# Shaping a nanobody against a bacterial Smr domain-containing protein

Target, a bacterial Smr domain-containing protein: MDPVIIPIDGVLDLHTFAPGELKDLMHDYIDACLEAGIHDLRIIHGKGSGVMRARVRSLLKKDPRVAAVEDAPADAGGWGATLVRLNRT

Starting nanobody: DVQLVESGGGLVQAGGSLRLSCAASGFTVSKYSMYWGRQAPGKGREWVSGIFRVRNTVYYASSVKGRFTISRDNAKNTLYLQMNNLKPEDTALYYCATKIRRPDDPYAYITYWGQGTQVTVSS

The predicted pose of the binder on its target:
């Protein structure tokens, strides 16, 4: 029951979360980022479970707060991460 | 009816501690994200700390990290903020909030606020 402490800095590491936890977690995280004025995110989901990457990208494409979803370049995580641009409204 | 009632504020000397409570009704605190914010006179509101629905994931504003601890007691349906090593700049009206998903839209939320409890830190 120990809390997981995260910064609200636009980088969300999903390695310790299960696919079923992602919808609520990402919703809350994106909301906190918008409240903090952060609109460019990097979601780290890893490569080893294609399930996590697919789930993350599906949730982002359905979220009306998301303006763009892009592959991360190699120096930002490559296939293990997804870049997100949020709507500024 | 969703209701949030803060308590535990007061006057305290710098370096002191206070524990704020936020008694919730009309919803279950473990099922929604919850937050502490504050507003000092003549300043804008700022979020101090939040706790997410998933795994009690928490965050802190940099100005309070290491001094404040957010927690919740699901049995009492209550959110807490333990404030240690208080400083005069922590003087503010402290309020809790929650965001509750509208039943007709999975991406629409309504924010509910408490009325706040005053914290005053004297030097």
């Amino acid at each position: 029951m120990d809390p997981v402490i995260i910064p609200i800095d636009g980088v969300l590491d999903l390695h310790t979360f299960a696919p079923g936890e992602l919808k609520d977690l990402m919703h809350d995280y994106i909301d906190a980022c918008l409240e903090a004025g952060i609109h460019d995110l990097r979601i780290i989901h890893g490569k080893g479970s294609g399930v996590m990457r697919a789930r993350v990208r599906s949730l982002l494409k359905k979220d009306p707060r998301v303006a763009a979803v892009e592959d991360a370049p190699a120096d930002a995580g490559g296939w293990g991460a997804t870049l997100v641009r949020l709507n500024r409204t | 009816d969703v209701q949030l009632v803060e308590s535990g504020g007061g006057l305290v000397q710098a370096g002191g501690s206070l524990r704020l409570s936020c008694a919730a009704s009309g919803f279950t605190v473990s099922k929604y994200s919850m937050y502490w914010g504050r507003q000092a006179p003549g300043k804008g509101r700022e979020w101090v700390s939040g706790i997410f629905r998933v795994r009690n994931t928490v965050y802190y504003a940099s100005s309070v990290k290491g001094r404040f601890t957010i927690s919740r007691d699901n049995a009492k349906n209550t959110l807490y903020l333990q404030m240690n090593n208080l400083k005069p700049e922590d003087t503010a009206l402290y309020y809790c909030a929650t965001k509750i998903r509208r039943p007709d839209d999975p991406y629409a939320y309504i924010t509910y606020w408490g009325q706040g409890t005053q914290v005053t830190v004297s030097s």

Numbering runs sequentially along each chain and follows no antibody scheme. All structures and binding outcomes here are computed from modelled interfaces, not measured.

The target's site includes an N-terminal stretch (Met1 to Ile8), Phe17, an acid-rich helical face (Glu21 to Glu35) and a patch from Lys62 to Arg65. At the start, the binder's CDR2 loop pairs with the N-terminal backbone and rests on the helical face, while its CDR3 loop reaches that face and the patch. Each mutant is built on and compared with the baseline, the best design so far.

## The CDR2 and CDR3 footprint

Does p.Arg53His/p.Asn56Pro/p.Tyr107Trp give better affinity than the baseline has?

Result: No, poorer predicted affinity. Binder Arg53 forms salt bridges with target Asp24 and Asp28, whereas His53 reaches only Asp24, without a charge pair. Binder Pro56 adds contact with target Pro3, and binder Trp107 keeps the tyrosine's partners. No single cause is isolated.

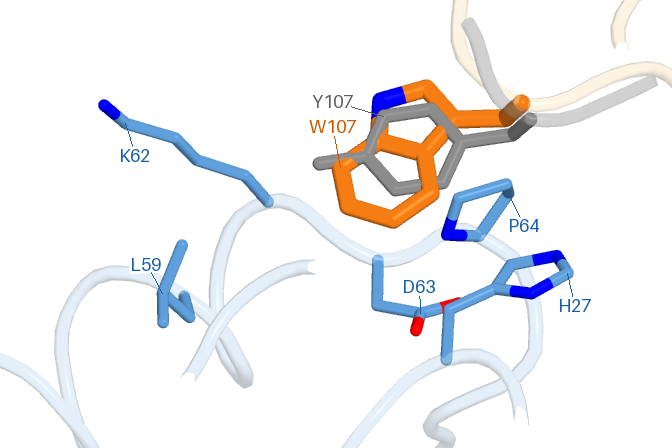
The p.Tyr107Trp replacement, old side chain gray and new orange, with target Lys62, Asp63 and Pro64 in blue. The close-ups each come from a single predicted structure, whose polar contacts are dashed; the discussion ignores those that don't recur across predictions.

What is the binding outcome of p.Thr57Val/p.Val58Ala/p.Tyr109Thr?

Result: No meaningful shift is predicted, so the baseline stays. Binder Val57 extends its nonpolar contact to target Val4 and Phe17. The smaller Ala58 keeps its backbone hydrogen bonds but releases target Pro3 and Ile5, and binder Thr109 only grazes target His27. Gains and losses may cancel.

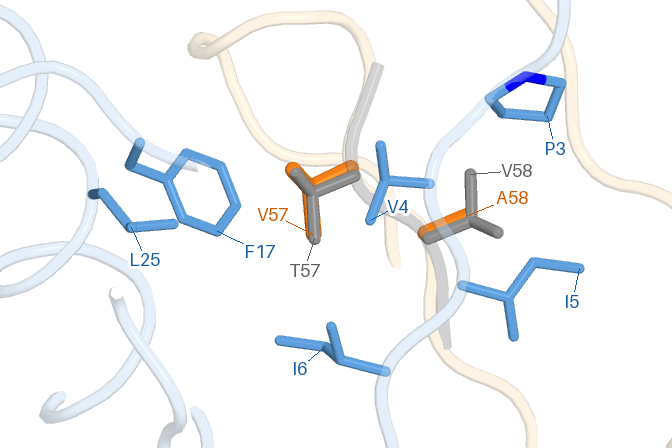
The p.Thr57Val/p.Val58Ala replacements beside target Pro3 to Ile6 and Phe17.

Does binding survive p.Arg55Ser/p.Asn56Tyr/p.Val58Ile intact?

Result: No, it is predicted to weaken. In the baseline, binder Arg55 pairs with target Glu21, and binder positions 56 and 58 bond to the target's N-terminal backbone. The mutant cannot be placed reliably, so its contacts are unknown.

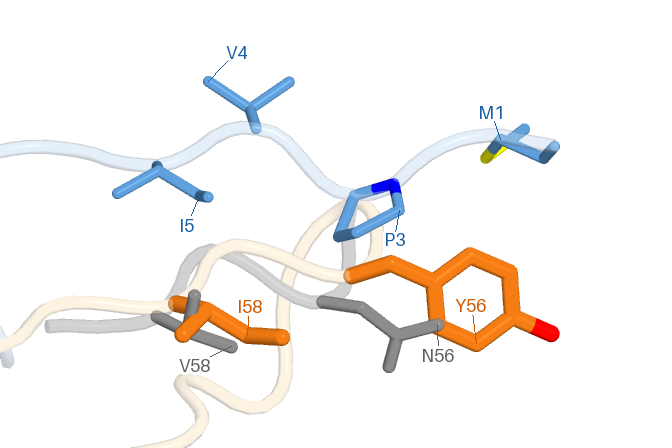
The p.Asn56Tyr/p.Val58Ile replacements near target Met1, Pro3, Val4 and Ile5.

Is p.Ser33Asn/p.Phe52Tyr a good or a bad idea for binding?

Result: A bad idea; predicted binding drops. Ser33, in the binder's CDR1, hardly meets the target, but Phe52 nestles among target Ile6, Leu25, Asp28, Tyr29 and Ala32. A hydroxyl may fit that largely nonpolar hollow poorly, though no dependable structure emerges to show it.

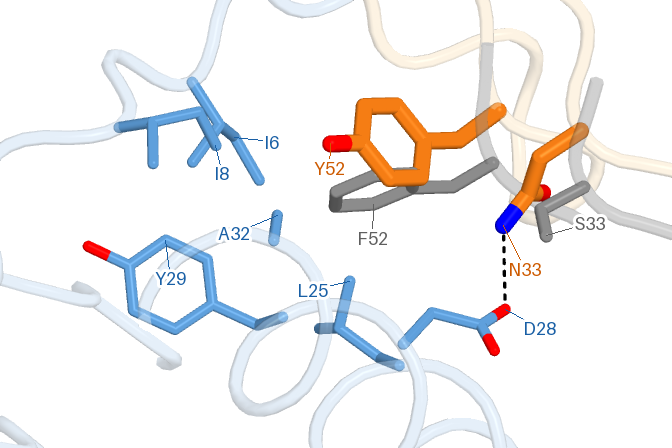
The p.Ser33Asn/p.Phe52Tyr replacements with target Ile6, Leu25, Asp28 and Tyr29.

Is p.Val58Ala/p.Pro106Glu/p.Tyr109Thr a tighter or a looser binder than the baseline?

Result: Tighter, by prediction, and all three replacements carry forward. Binder Pro106 has no lasting contact, whereas Glu106 forms a salt bridge with target Lys23 and bonds through its backbone to target His27. The other two replacements again shed packing, as they did in a neutral mutant alongside p.Thr57Val. Glu106 is therefore the likeliest contributor, though it is not tested alone.

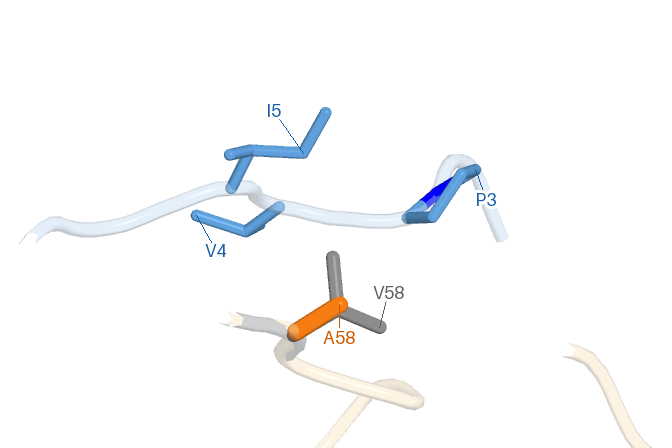
The p.Val58Ala replacement beside target Pro3, Val4 and Ile5.

Does p.Phe52Ser/p.Ala58Val/p.Tyr107Asp improve on the new baseline's affinity?

Result: No, predicted affinity is far poorer. No trustworthy arrangement emerges. The binder loses two aromatic rings, one against target Tyr29 and one against target Asp63 and Pro64, where the incoming aspartate might also be repelled.

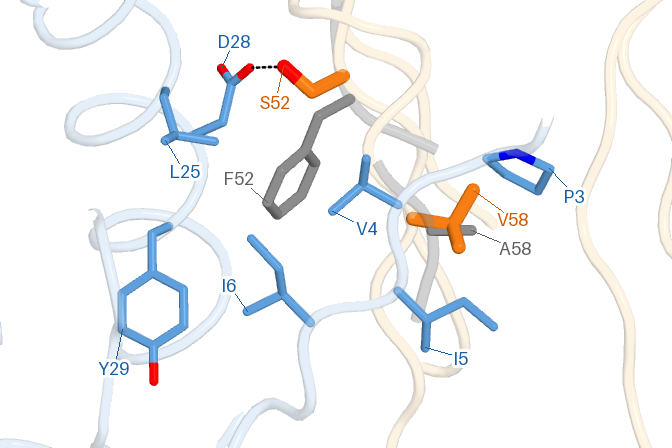
The p.Phe52Ser/p.Ala58Val replacements with target Ile5, Ile6, Asp28 and Tyr29.

What does p.Arg53His/p.Asn56Ile/p.Glu106Thr do to binding?

Result: A large predicted reduction. The binder gives up side chains that pair with target Asp24, Asp28 and Lys23. Losing these charge pairs together may be costly, but the mutant's placement is too uncertain to tell.

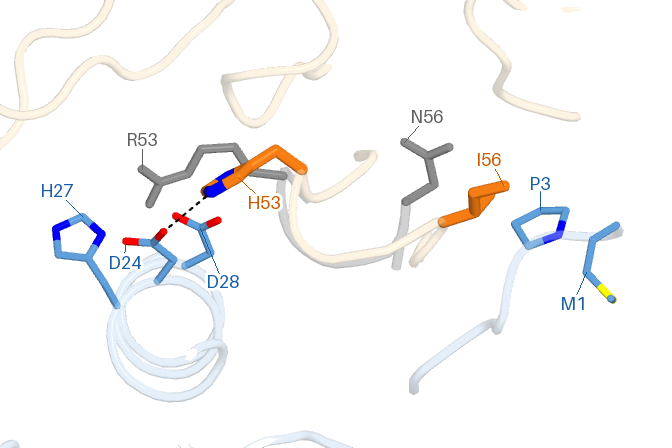
The p.Arg53His/p.Asn56Ile replacements with target Pro3, Asp24 and Asp28.

## Opposite the target's Asp24 and Asp28

Does binding come through p.Ser33Phe/p.Val54Leu/p.Tyr107Phe intact?

Result: Yes, intact in the prediction, and the baseline stays. Binder Phe33 gains packing against target Asp28, Asp31 and Ala32, while binder Leu54 and Phe107 keep some of their predecessors' contacts. Elsewhere, binder Lys99 and Arg101 lose salt bridges to target Asp31 and Asp24, perhaps offsetting the gain.

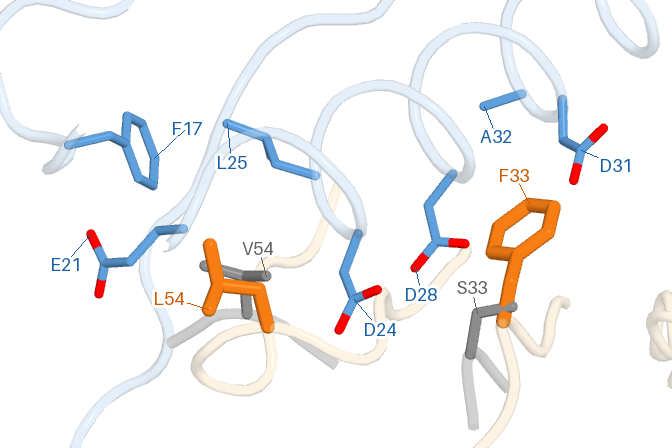
The p.Ser33Phe/p.Val54Leu replacements with target Phe17, Leu25, Asp28 and Asp31.

How about p.Arg53Ser/p.Ile100Phe: good idea or bad?

Result: Good idea; predicted affinity rises, and both replacements join the baseline. Binder Ser53 gives up the arginine's salt bridges to target Asp24 and Asp28, but binder Arg101 now pairs with Asp28. The smaller side chain may make room for that handover. Binder Phe100, like the isoleucine, has no persistent target contact, so any contribution is presumably indirect.

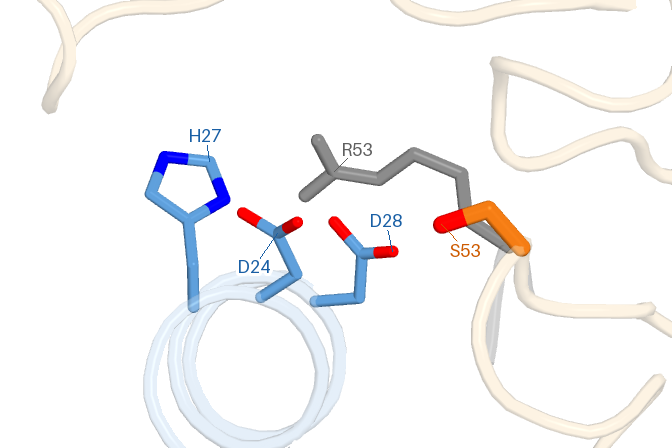
The p.Arg53Ser replacement facing target Asp24, His27 and Asp28.

## Around the target's Phe17 and N-terminal stretch

Does p.Arg55Val/p.Tyr107Phe bind more tightly or more loosely than the baseline?

Result: More loosely, as modelled. Binder Val55 still lies against target Phe17 but lacks the arginine's bonds to target Glu21 and the Thr16 backbone. Its neighbour Val54 also loses packing, which may matter, while binder Phe107 broadens its contacts.

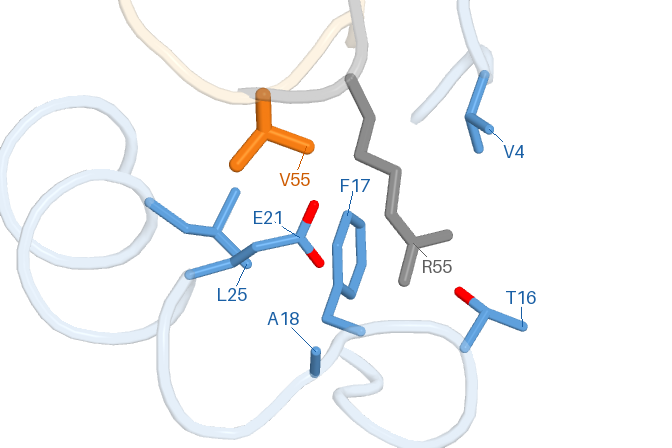
The p.Arg55Val replacement near target Thr16, Phe17 and Glu21.

Does p.Arg55Gln/p.Ala58Phe give better affinity?

Result: No, predicted affinity is about equal, and neither replacement is kept. Binder Gln55 loses all the arginine's steady contacts, while Phe58 adds packing against target Pro3 and binder Ser53 bonds to target Asp28. Either these gains compensate, or Arg55 is worth less than its contacts suggest.

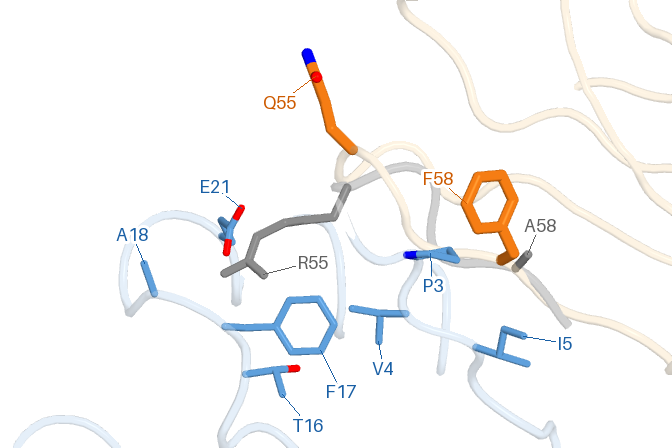
The p.Arg55Gln/p.Ala58Phe replacements with target Pro3, Phe17 and Glu21.

What is the outcome for binding of p.Phe52Lys/p.Ala58Tyr/p.Tyr59Phe?

Result: A large computed reduction. Binder Lys52 would bring a charge to the spot beside target Leu25 and Tyr29, and binder position 59 loses a hydroxyl near target Ile6 and Ile8. Burying that charge is a plausible penalty, but there is no reliable complex to inspect.

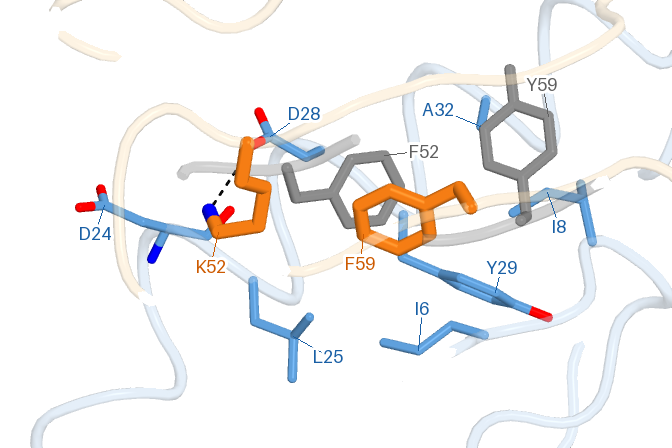
The p.Phe52Lys/p.Tyr59Phe replacements among target Ile6, Ile8, Leu25 and Tyr29.

Does binding survive p.Arg55Gly/p.Thr57Val/p.Asp105Asn?

Result: Yes, and it is predicted to improve, making this the baseline. Binder Gly55 surrenders the salt bridge to target Glu21, while nonpolar Val57 settles against target Ile6 and Phe17. Binder Ser53 gains hydrogen bonds to target Asp28, so glycine may let CDR2 seat differently. Binder Asn105 makes no steady contact but removes a negative charge facing an acid-rich target. The credit cannot be divided.

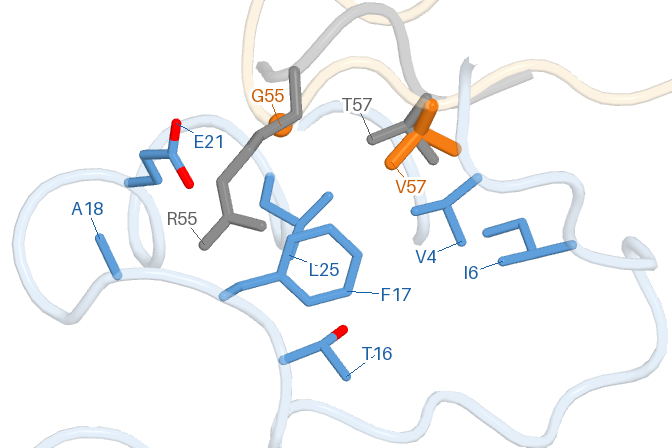
The p.Arg55Gly/p.Thr57Val replacements with target Ile6, Phe17 and Glu21.

Is p.Ser33Phe/p.Gly55Arg/p.Val57Ile a good or a bad move for binding?

Result: A bad move; modelled binding drops. Binder Arg55 regains its bridge to target Glu21, binder Phe33 adds packing and Ile57 keeps the valine's partners. However, binder Asn56 loses its hydrogen bonds to the backbone of target Met1, Asp2 and Val4, which may outweigh those gains.

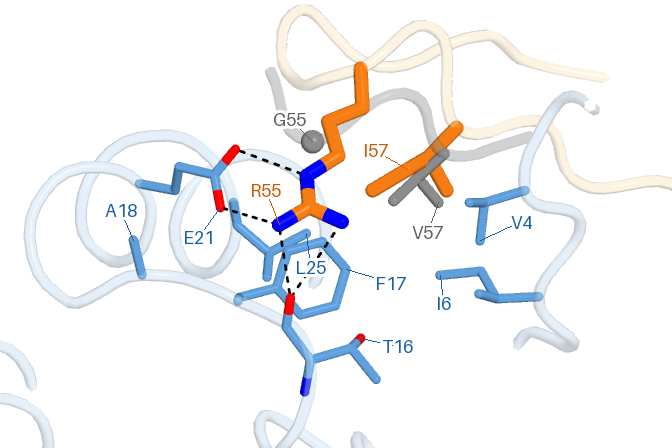
The p.Gly55Arg/p.Val57Ile replacements near target Val4, Ile6, Phe17 and Glu21.

## The helical face and its flanks

Relative to the baseline, is p.Arg101Tyr/p.Tyr107Glu tighter or looser?

Result: Far looser, by prediction. Binder Tyr101 offers a hydrogen bond to target Asp24 in place of salt bridges to Asp24 and Asp28. Binder Glu107 trades a ring for a negative charge near target Asp63. Both replacements probably worsen the charge match.

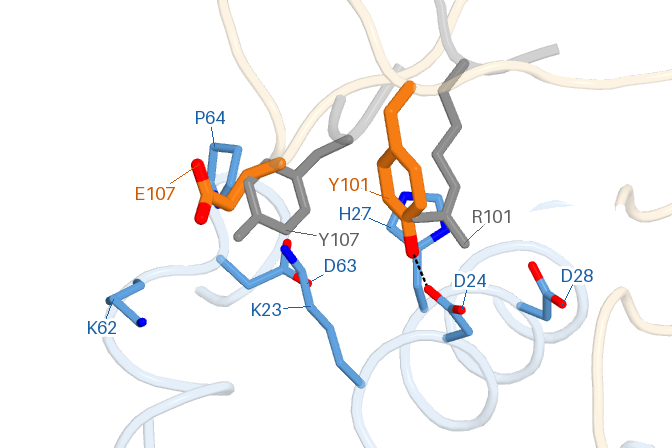
The p.Arg101Tyr/p.Tyr107Glu replacements with target Asp24, Asp28, Asp63 and Pro64.

Does p.Phe52Tyr/p.Ser53Arg/p.Gly55Arg raise affinity above the baseline's?

Result: No, expected affinity is far poorer. The mutant adds a hydroxyl to the binder's packed Phe52 ring and returns two long arginines to CDR2, one replacing the serine bonded to target Asp28. Crowding is possible, but the binding geometry is unresolved.

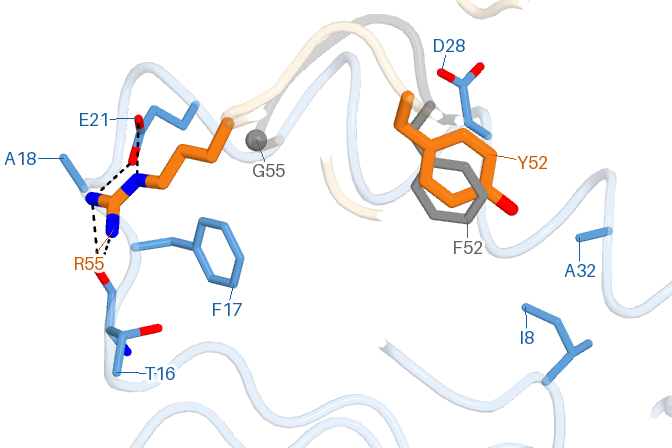
The p.Phe52Tyr/p.Gly55Arg replacements with target Phe17, Glu21, Asp28 and Ala32.

What happens to binding with p.Tyr32Ser/p.Phe52Asn/p.Val54Thr?

Result: No meaningful shift is computed, and the baseline stands. Binder position 32 has no steady contact either way, but positions 52 and 54 lose their packing against the helical face. Framework Trp47 now meets target Ile8 and Ala32, and binder Tyr59 reaches target Ile6. This may compensate, although the contacts do not fully explain such tolerance.

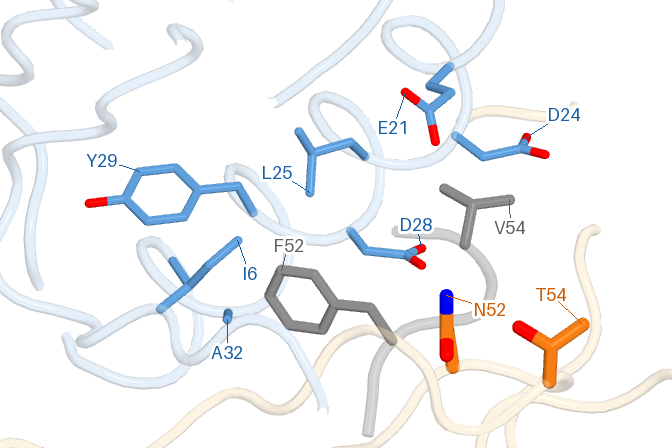
The p.Phe52Asn/p.Val54Thr replacements facing target Glu21, Leu25, Tyr29 and Ala32.

Good idea or bad for binding: p.Ser53Asp/p.Val54Ala/p.Tyr59Gly?

Result: Bad idea; predicted binding falls. Binder Asp53 loses the serine's hydrogen bonds to target Asp28 and sets like charges near each other. Binder Ala54 no longer reaches target Glu21, and binder Gly59 only brushes target Ile8. Repulsion and thinner packing could both contribute.

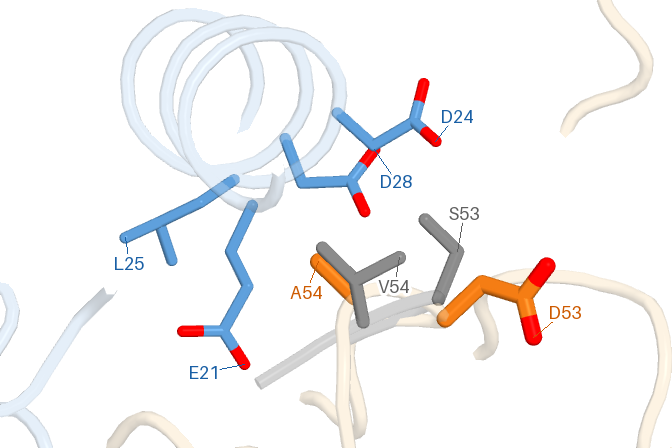
The p.Ser53Asp/p.Val54Ala replacements beside target Glu21, Asp24, Leu25 and Asp28.

Is p.Val54His/p.Gly55Arg tighter or looser than the baseline?

Result: Looser, in the prediction. Binder His54 hydrogen-bonds to target Asp24 but loses the valine's packing against target Glu21 and Leu25. Binder Arg55 recovers its salt bridge, while Asn56 loses its bond to the backbone of target Asp2. The larger side chains may unsettle the loop.

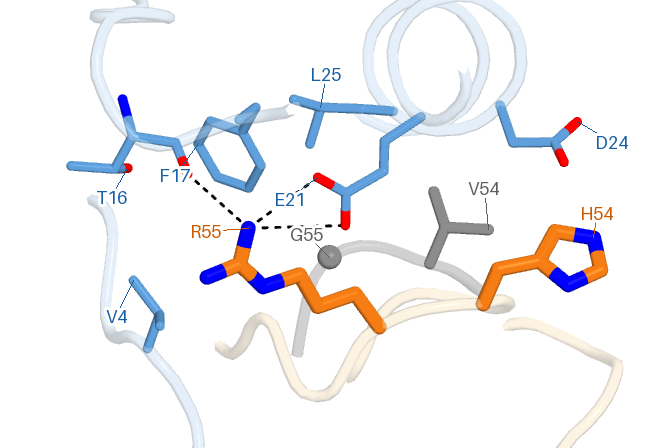
The p.Val54His/p.Gly55Arg replacements with target Phe17, Glu21, Asp24 and Leu25.

## The whole interface

The best design carries p.Arg53Ser/p.Arg55Gly/p.Thr57Val/p.Val58Ala/p.Ile100Phe/p.Asp105Asn/p.Pro106Glu/p.Tyr109Thr. It is predicted to bind far better than the starting nanobody, and its interface is modelled with confidence.

Final nanobody: DVQLVESGGGLVQAGGSLRLSCAASGFTVSKYSMYWGRQAPGKGREWVSGIFSVGNVAYYASSVKGRFTISRDNAKNTLYLQMNNLKPEDTALYYCATKFRRPDNEYATITYWGQGTQVTVSS

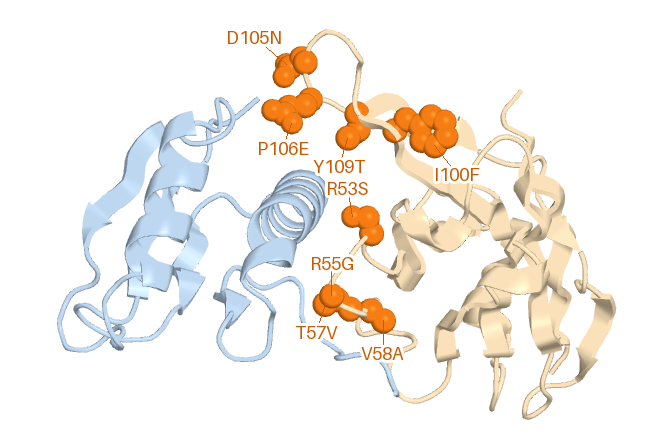
The final complex, target pale blue and binder pale orange, with side chains that differ from the start as orange spheres.

The predictions favor a CDR2 that pairs with the target's N-terminal backbone through binder positions 56 and 58, supported by nonpolar packing from Phe52, Val54, Val57 and Tyr59. Position 58 keeps its backbone bonds with alanine, valine or phenylalanine. A small hydrogen-bonding serine at 53 and glycine at 55 appear preferable to the starting arginines, despite the salt bridges those offer.

In CDR3, the predictions favor matched charges: binder Lys99 against target Asp31 and Glu35, binder Arg101 against target Asp24 and Asp28, and binder Glu106 against target Lys23. An aromatic ring at binder position 107 suits the patch around target Pro64.

They argue against acids at binder positions 53 and 107, losing Arg101, and restoring Arg55. Tyrosine, serine and lysine at 52 all accompany poorer predicted binding, although a mutant with asparagine there holds level. Since every mutant combines replacements, these preferences remain inferences.